# Fitting a helical minibinder to a plant MMS19

A protein surface that mixes greasy and polar groups poses an awkward problem. A binder has to cover the hydrocarbon closely, yet any polar group it buries along the way gives up its water and needs a new partner. The site on MMS19, a nucleotide excision repair protein from flowering plants (Mesangiospermae), presented such a mixture, with helices rich in leucine, isoleucine and valine bordered by amides, a tyrosine and a histidine. All structures and binding outcomes described here were computed rather than measured.

Target sequence: MVFFSSGAKSCLSYAGKECIVENIRIIISVLAQLVSYPHMMVVRETALQCFVAMSSFPHSKVYRMRPQVLQAAIKALDDKKRAVRQEAVRCRQTWQSSFA

Starting binder, 94 residues: DDIEELISKILQLLKYLIRGAIKDRPEALELIEMIEELLRAILKSISEDERRHRRKLRRAIRILERVKERIEKGGITEESVERFIRAVERVMRD

Here is the predicted structure of the unmutated complex.
């Protein structure tokens, strides 16, 4: 069974990774993949809601990931489902205003 | 609290995932593995002092492992789905 997650397990190995930025990077990367999940709109919508919740984390911990979050939200503005588009707008607005 | 809100949203997503597993087993397994990776990453990112949040995450991961096992054995049913969903709801209220 070949799957995409094998590379992610290597990145998360016991090698003593203690950088909190790296763990937040992984969280955002997985959420960004879920925003693009084609088969269930609730998955896409919920992933965007997770991004909104993460905007309340200390700015110094999430700031470097802002471009990735905005890129995912901007892509979701063209989603075929209204609920996803509405959450994409909310996500983009939240993460843009936090940057100001 | 920001960690509680994030965990709550992911557990809500988990409920939808479990409900969908009846319809699309291969895609459900793929999504389950992604959610498990997400939960484990969160667990590694929070303080050891966040014992309540860490317990919630570990319980959610255990539920995911049981769901994954049931799908792999080819026997997920409406009855088992309801049991898993109630288990997730118990974690959410804790």
């Amino acid at each position: 069974m070949v799957f995409f997650s094998s590379g992610a397990k290597s990145c998360l190995s016991y090698a003593g990774k203690e950088c909190i930025v790296e763990n937040i990077r992984i969280i955002i990367s997985v959420l960004a993949q879920l925003v693009s999940y084609p088969h269930m709109m609730v998955v896409r919508e919920t992933a965007l809601q997770c991004f909104v919740a993460m905007s309340s984390f200390p700015h110094s911990k999430v700031y470097r990931m802002r471009p990735q979050v905005l890129q995912a939200a901007i892509k979701a503005l063209d989603d075929k489902k209204r609920a996803v588009r509405q959450e994409a707008v909310r996500c983009r607005q939240t993460w843009q205003s936090s940057f100001a | 609290d920001d960690i509680e809100e994030l965990i709550s949203k992911i557990l809500q997503l988990l409920k939808y995932l479990i409900r969908g597993a009846i319809k699309d087993r291969p895609e459900a397994l793929e999504l389950i593995e992604m959610i498990e990776e997400l939960l484990r990453a969160i667990l590694k990112s929070i303080s050891e002092d966040e014992r309540r949040h860490r317990r919630k995450l570990r319980r959610a991961i255990r539920i995911l492992e049981r769901v994954k096992e049931r799908i792999e054995k080819g026997g997920i049913t409406e009855e088992s789905v309801e049991r898993f969903i109630r288990a997730v709801e118990r974690v959410m209220r804790d």

The binder lay against the site with its first two helices. Helix 1 ran along the target from Val42 to Phe57, and helix 2 covered the stretch from Asn23 to His39. Each variant made one replacement in the incumbent, the best design up to that point. Replaced residues always belong to the binder, and the residues they touch belong to the target.

## The edges and inner faces of the helices

The first variant, Glu27Pro, replaced a glutamate near the start of helix 2 that rested against the target's His39. Predicted binding was essentially unchanged, and the starting design stayed. The variant could not be placed reliably, so the proline's contacts were unknown. Proline is often tolerated in a helix's first turn, which may have applied here.

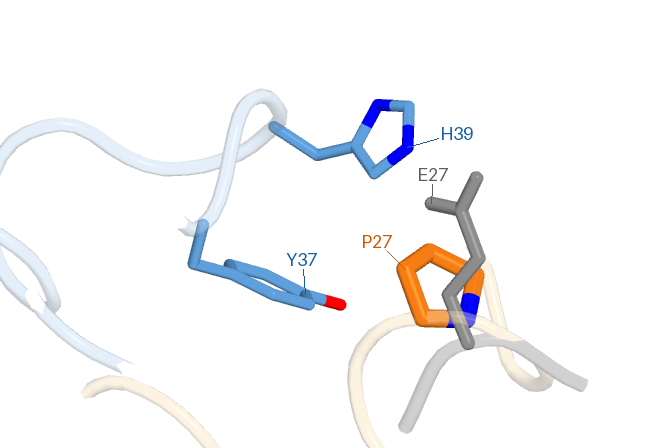
Glu27Pro laid onto the earlier design's pose near Tyr37 and His39, with the old side chain gray, the new one orange and target residues blue. These views use one predicted model apiece and draw its polar contacts as dashes; a bond that most other predictions lack is treated as absent in the text.

Ile10Trp enlarged a helix 1 residue that only grazed the target's Cys50. It underperformed in silico. No dependable arrangement of the complex emerged, but the broad indole ring may have needed more room than the interface offered.

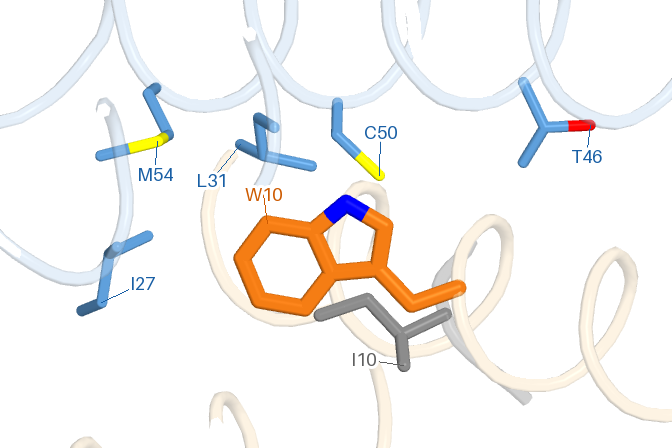
Ile10Trp laid onto the earlier design's pose, with target Ile27, Leu31, Thr46, Cys50 and Met54.

Glu33His changed a helix 2 residue with no lasting target contact. The modelled interaction was about as strong as before, and the incumbent held. The variant's placement was uncertain, although little effect would be expected from a position outside the interface.

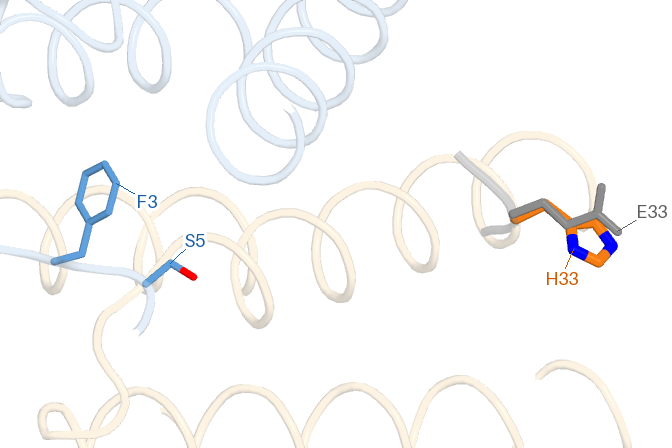
Glu33His with the target's Phe3 and Ser5.

Glu37Lys reversed the charge of a helix 2 residue lying on the target's Val30. The modelled interface improved greatly, and this variant became the incumbent. The lysine lay across both Ile26 and Val30, while binder Leu38 gained contact with Val30 and binder Lys44 packed against Asn23. Lysine's four methylene groups can cover a hydrophobic patch while its charge stays in water, which probably suited this surface better than the shorter glutamate did.

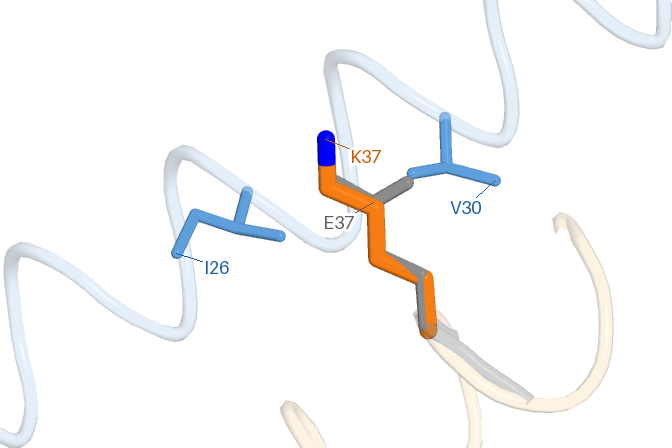
Glu37Lys with target Ile26 and Val30, the old binder laid onto the new pose.

## The surface around the target's Val43 and His39

Leu13His altered a helix 1 leucine seated on the target's Val43 and Thr46. It was predicted to weaken binding severely. The complex had no trustworthy geometry, but a likely cause was the cost of burying a polar imidazole against largely nonpolar neighbors.

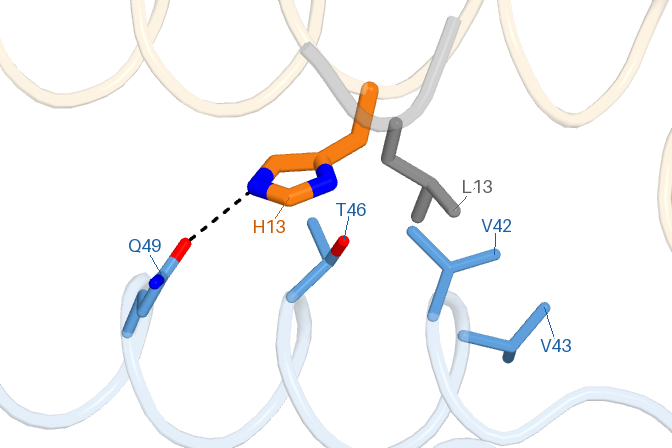
Leu13His with target Val42, Val43, Thr46 and Gln49.

Glu27Thr shortened the glutamate, which in this incumbent both touched the target's His39 and formed a hydrogen bond to it. The modelled interaction became much weaker. Threonine touched Tyr37 instead, and binder Leu38 lost Val30. Losing the hydrogen bond may have mattered; the tolerated proline had been tested in a design that showed no such bond.

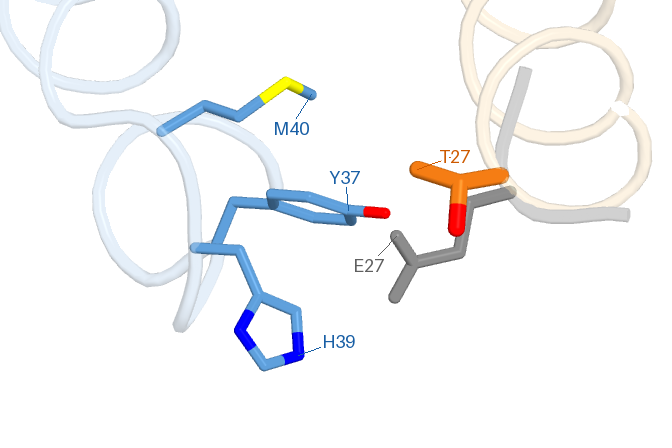
Glu27Thr with target Tyr37, His39 and Met40.

Leu17Ile moved the branch point of a side chain that brushed the target's Met40 and Val43. This was predicted to impair binding. Isoleucine kept no regular target contact, although binder Glu27 picked up Tyr37. Branching next to the backbone may have pulled the side chain away from the target and suited the helix less well.

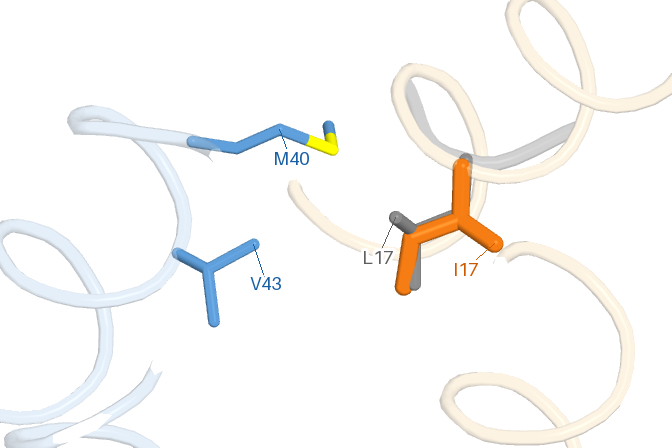
Leu17Ile with target Met40 and Val43.

Glu27Met exchanged the hydrogen-bonding partner of the target's His39 for a nonpolar chain of similar length. The variant underperformed by a wide margin in silico. Methionine touched Tyr37, His39 and Met40, but made no hydrogen bond, and binder Tyr16 lost Met40. Broader packing apparently could not substitute for the carboxylate in this design.

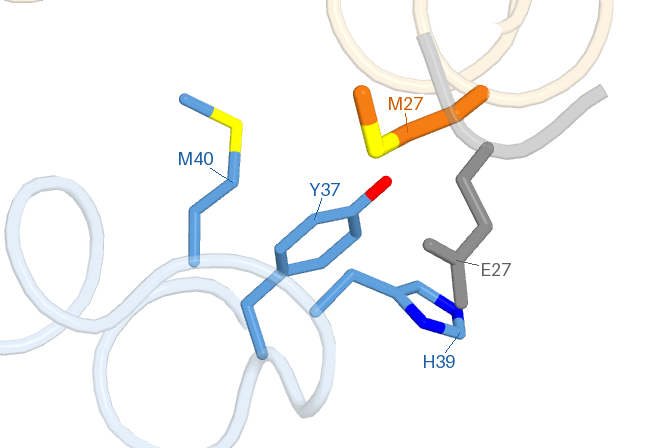
Glu27Met with target Tyr37, His39 and Met40.

## The middle of the interface

Lys9Arg kept the positive charge on a helix 1 residue that leaned against the target's Gln49. It was predicted to strengthen binding and took over as incumbent. Arginine retained the packing and added a hydrogen bond to Gln49, while binder Glu27 gained contact with Tyr37. The guanidinium group, with its reach and multiple donors, seemed a good enough match for the amide to offset sitting near the target's positively charged Arg90.

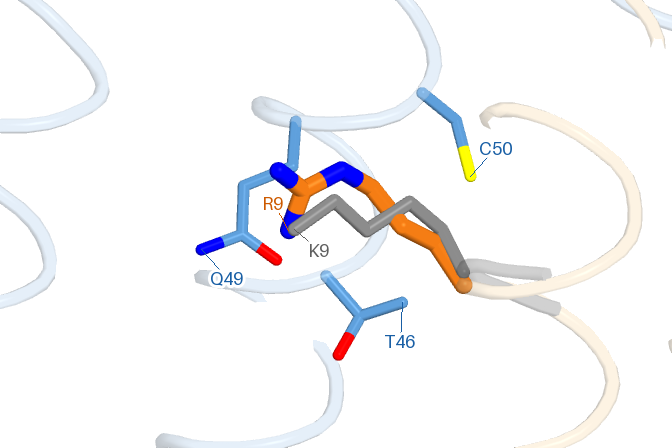
Lys9Arg with target Thr46, Gln49 and Cys50.

Leu31Gly removed a helix 2 side chain that covered the target's Tyr37 and Val43. The modelled interface deteriorated sharply. Glycine scarcely reached Tyr37, and the binder shifted. Its Leu17 moved onto Tyr37 and Val43, and its Glu27 traded packing on Tyr37 for a hydrogen bond involving the backbone. Binder Tyr16 lost Met40, and binder Lys37 lost Ile26. The leucine had probably both filled space and steadied the helix, jobs that glycine does poorly.

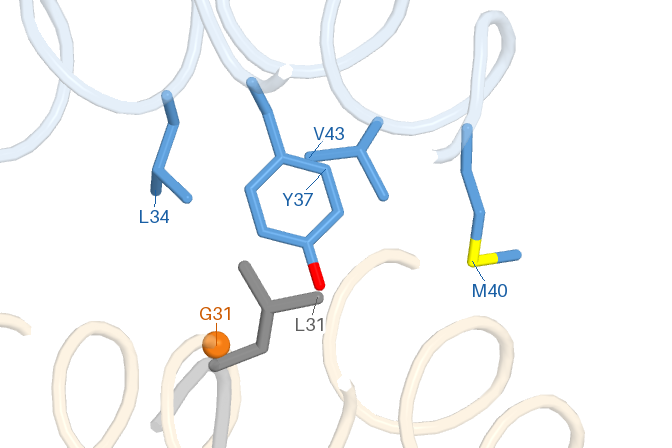
Leu31Gly with target Leu34, Tyr37, Met40 and Val43.

Arg9Thr put a short polar residue in place of the arginine bonded to the target's Gln49. A large loss of binding was predicted. Threonine touched Cys50 instead, and binder Leu38 lost Val30. The side chain was presumably too short to engage Gln49 as lysine and arginine had.

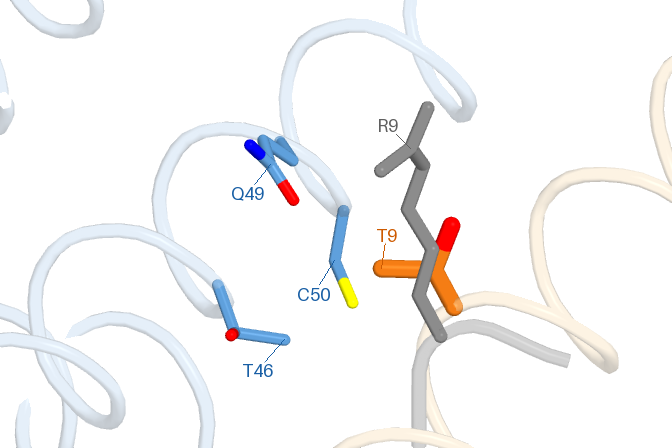
Arg9Thr with target Thr46, Gln49 and Cys50.

Leu13Glu introduced an acid where leucine sat on the target's Val43 and Thr46. It was predicted to impair binding heavily. As with histidine, no reliable complex was obtained. Together, the two variants suggested that this position was too enclosed and nonpolar for a side chain that prefers water.

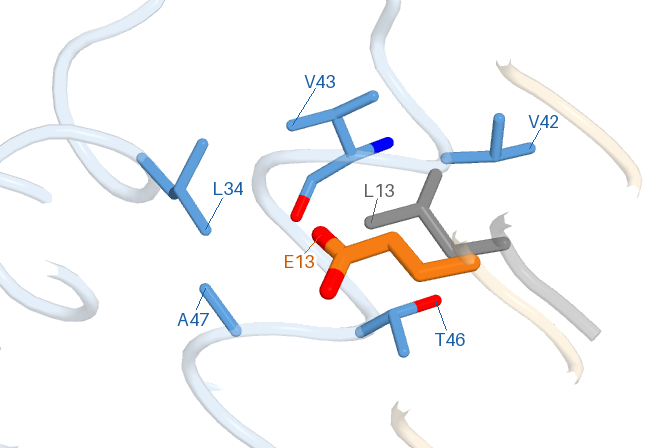
Leu13Glu with target Leu34, Val42, Val43, Thr46 and Ala47.

## The two ends of helix 2 and their neighbors

Ala41Ile added bulk to a residue nestled among the target's Asn23, Ile26 and Ile27. The modelled interaction grew weaker. Isoleucine touched the same residues, but the binder moved. Its Met34 exchanged Val30 for Tyr37, its Tyr16 lost Met40, its Arg9 reached Cys50, and its Glu27 swapped packing on Tyr37 for a bond involving the backbone. The larger side chain probably acted as a wedge where alanine had let the helices lie close.

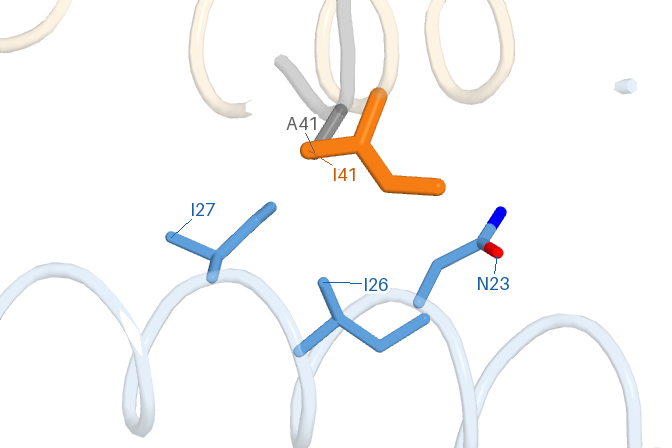
Ala41Ile with target Asn23, Ile26 and Ile27.

Ile46Tyr placed an aromatic ring in the loop after helix 2, where isoleucine had no consistent target contact. This variant underperformed markedly in silico. Tyrosine found no steady partner either, and binder Tyr16 lost Met40. The contacts did not explain so large an effect.

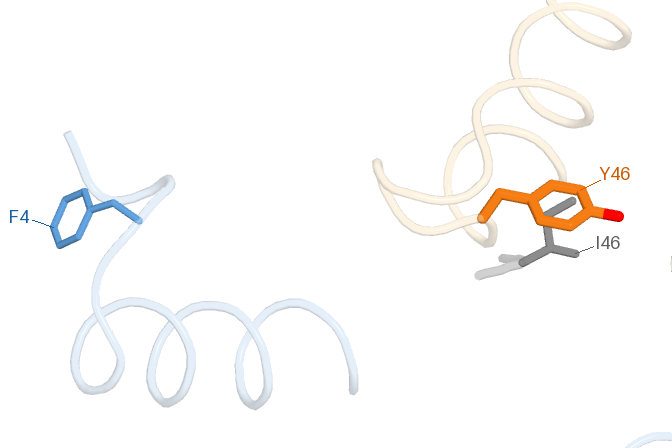
Ile46Tyr with the target's Phe4.

Glu27Phe replaced the glutamate, now packed against the target's Tyr37 and His39, with an aromatic residue. Predicted binding fell steeply, and the variant's position on the target was unresolved. Phenylalanine may have been too bulky or too nonpolar. Since this incumbent showed no hydrogen bond from Glu27 to His39, that bond alone could not account for the preference for glutamate.

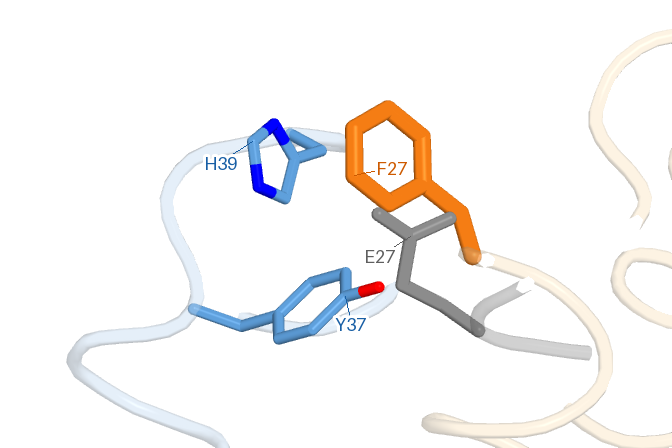
Glu27Phe with target Tyr37 and His39.

Ser45Glu lengthened a residue at the end of helix 2 that lightly touched the target's Ile20, Asn23, Ile24 and Ile27. The modelled interface deteriorated greatly. Glutamate packed on Ile24 and formed a salt bridge with the target's Lys61. That ion pair may not have repaid the cost of bringing a carboxylate into a cluster of isoleucines.

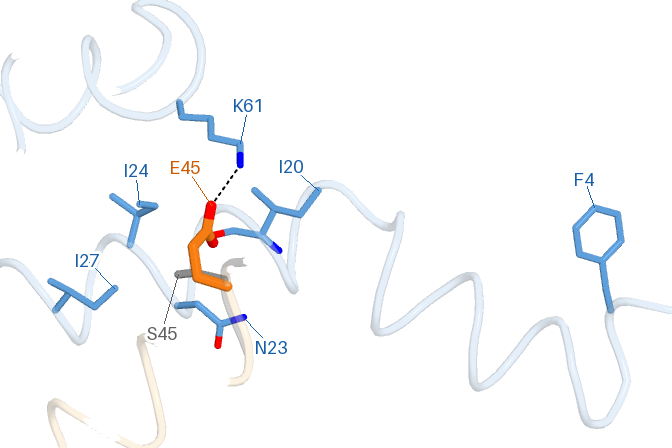
Ser45Glu with target Phe4, Ile20, Asn23, Ile24, Ile27 and Lys61.

## Helix 1 and the turn into helix 2

Arg9Gln offered a neutral amide in place of the arginine that packed on and bonded to the target's Gln49. It was predicted to weaken binding substantially, and the binder could not be positioned with confidence. Glutamine can donate hydrogen bonds but, like threonine, is shorter than lysine or arginine and uncharged. Reach, positive charge or both therefore seemed to matter.

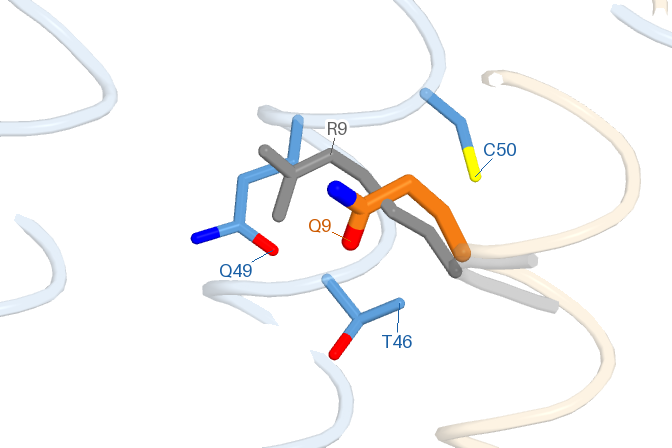
Arg9Gln with target Thr46, Gln49 and Cys50.

Pro26Glu changed a residue at the start of helix 2 that had no persistent target contact. It outperformed the incumbent in silico and replaced it. The glutamate also stayed clear of the target, and binder Glu27 lost its packing against His39, so the contacts gave no obvious explanation. An acid near a helix's amino end can stabilize the helix, and removing proline may have let the neighboring backbone adjust.

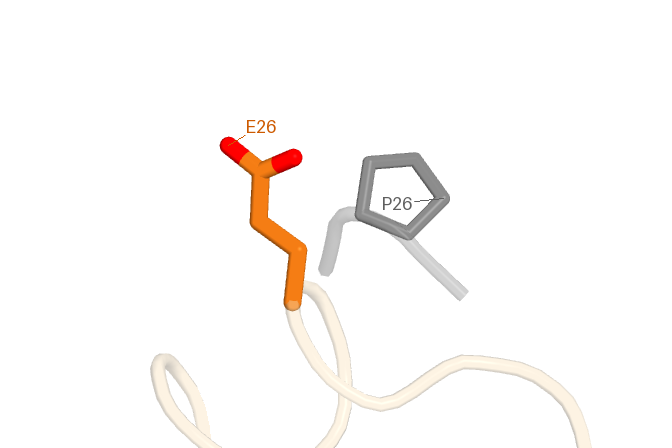
Pro26Glu, with no target residue close enough to be drawn.

Gly20Leu added a side chain at a helix 1 position that made no regular contact with the target. Predicted binding stayed about level, and the replacement was not kept. Leucine did reach the target's Met40, but this peripheral contact apparently added little.

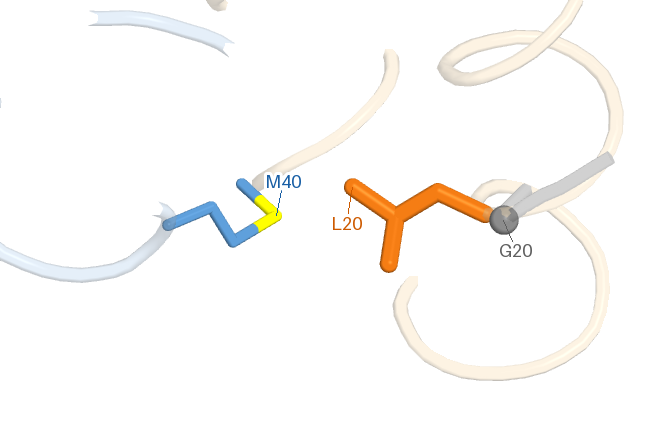
Gly20Leu with the target's Met40.

## What the target wants from a binder

The best design carried Glu37Lys, Lys9Arg and Pro26Glu. It was predicted to bind far better than the starting design, and its interface was modelled with confidence.

Final sequence: DDIEELISRILQLLKYLIRGAIKDREEALELIEMIEKLLRAILKSISEDERRHRRKLRRAIRILERVKERIEKGGITEESVERFIRAVERVMRD

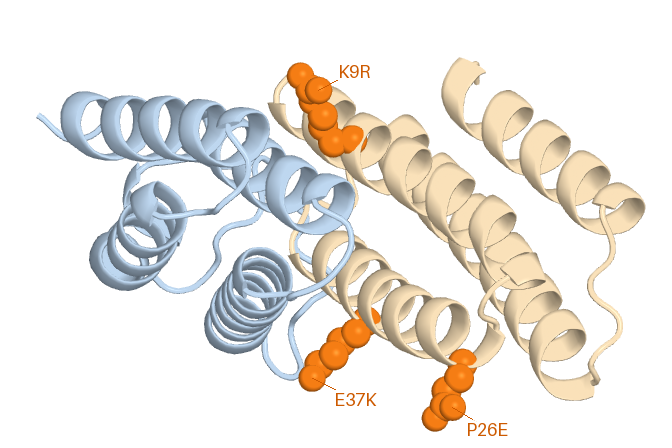
The whole final complex, with the target pale blue, the binder pale orange and the side chains that differ from the start as orange spheres.

The predictions favored a closely fitted hydrophobic center. Binder Leu13 covered the target's Val42, Val43 and Thr46, and binder Leu31 lay on Tyr37. The binder's Leu6, Tyr16, Met34, Leu38 and Ile42 extended the packing, although they were never varied. Size and shape counted too, with isoleucine preferred to tryptophan at binder position 10, leucine to isoleucine at 17, and alanine to isoleucine at 41.

Around that center, the models favored long, charged side chains at particular spots. Binder Arg9 bonded to the target's Gln49, and binder Lys37 stretched over Ile26 and Val30. Binder Glu27 formed hydrogen bonds to both Tyr37 and His39 in the final complex. Glutamate was also favored at binder position 26, perhaps through the binder's own structure.

The predictions argued against polar groups at binder position 13, glycine at 31, shorter neutral residues at 9, and threonine, methionine or phenylalanine at 27. They also favored leaving the binder's Ser45 and Ile46 alone. A new contact, even a salt bridge, was no guarantee of stronger predicted binding, because the rest of the interface had to accommodate the side chain that made it.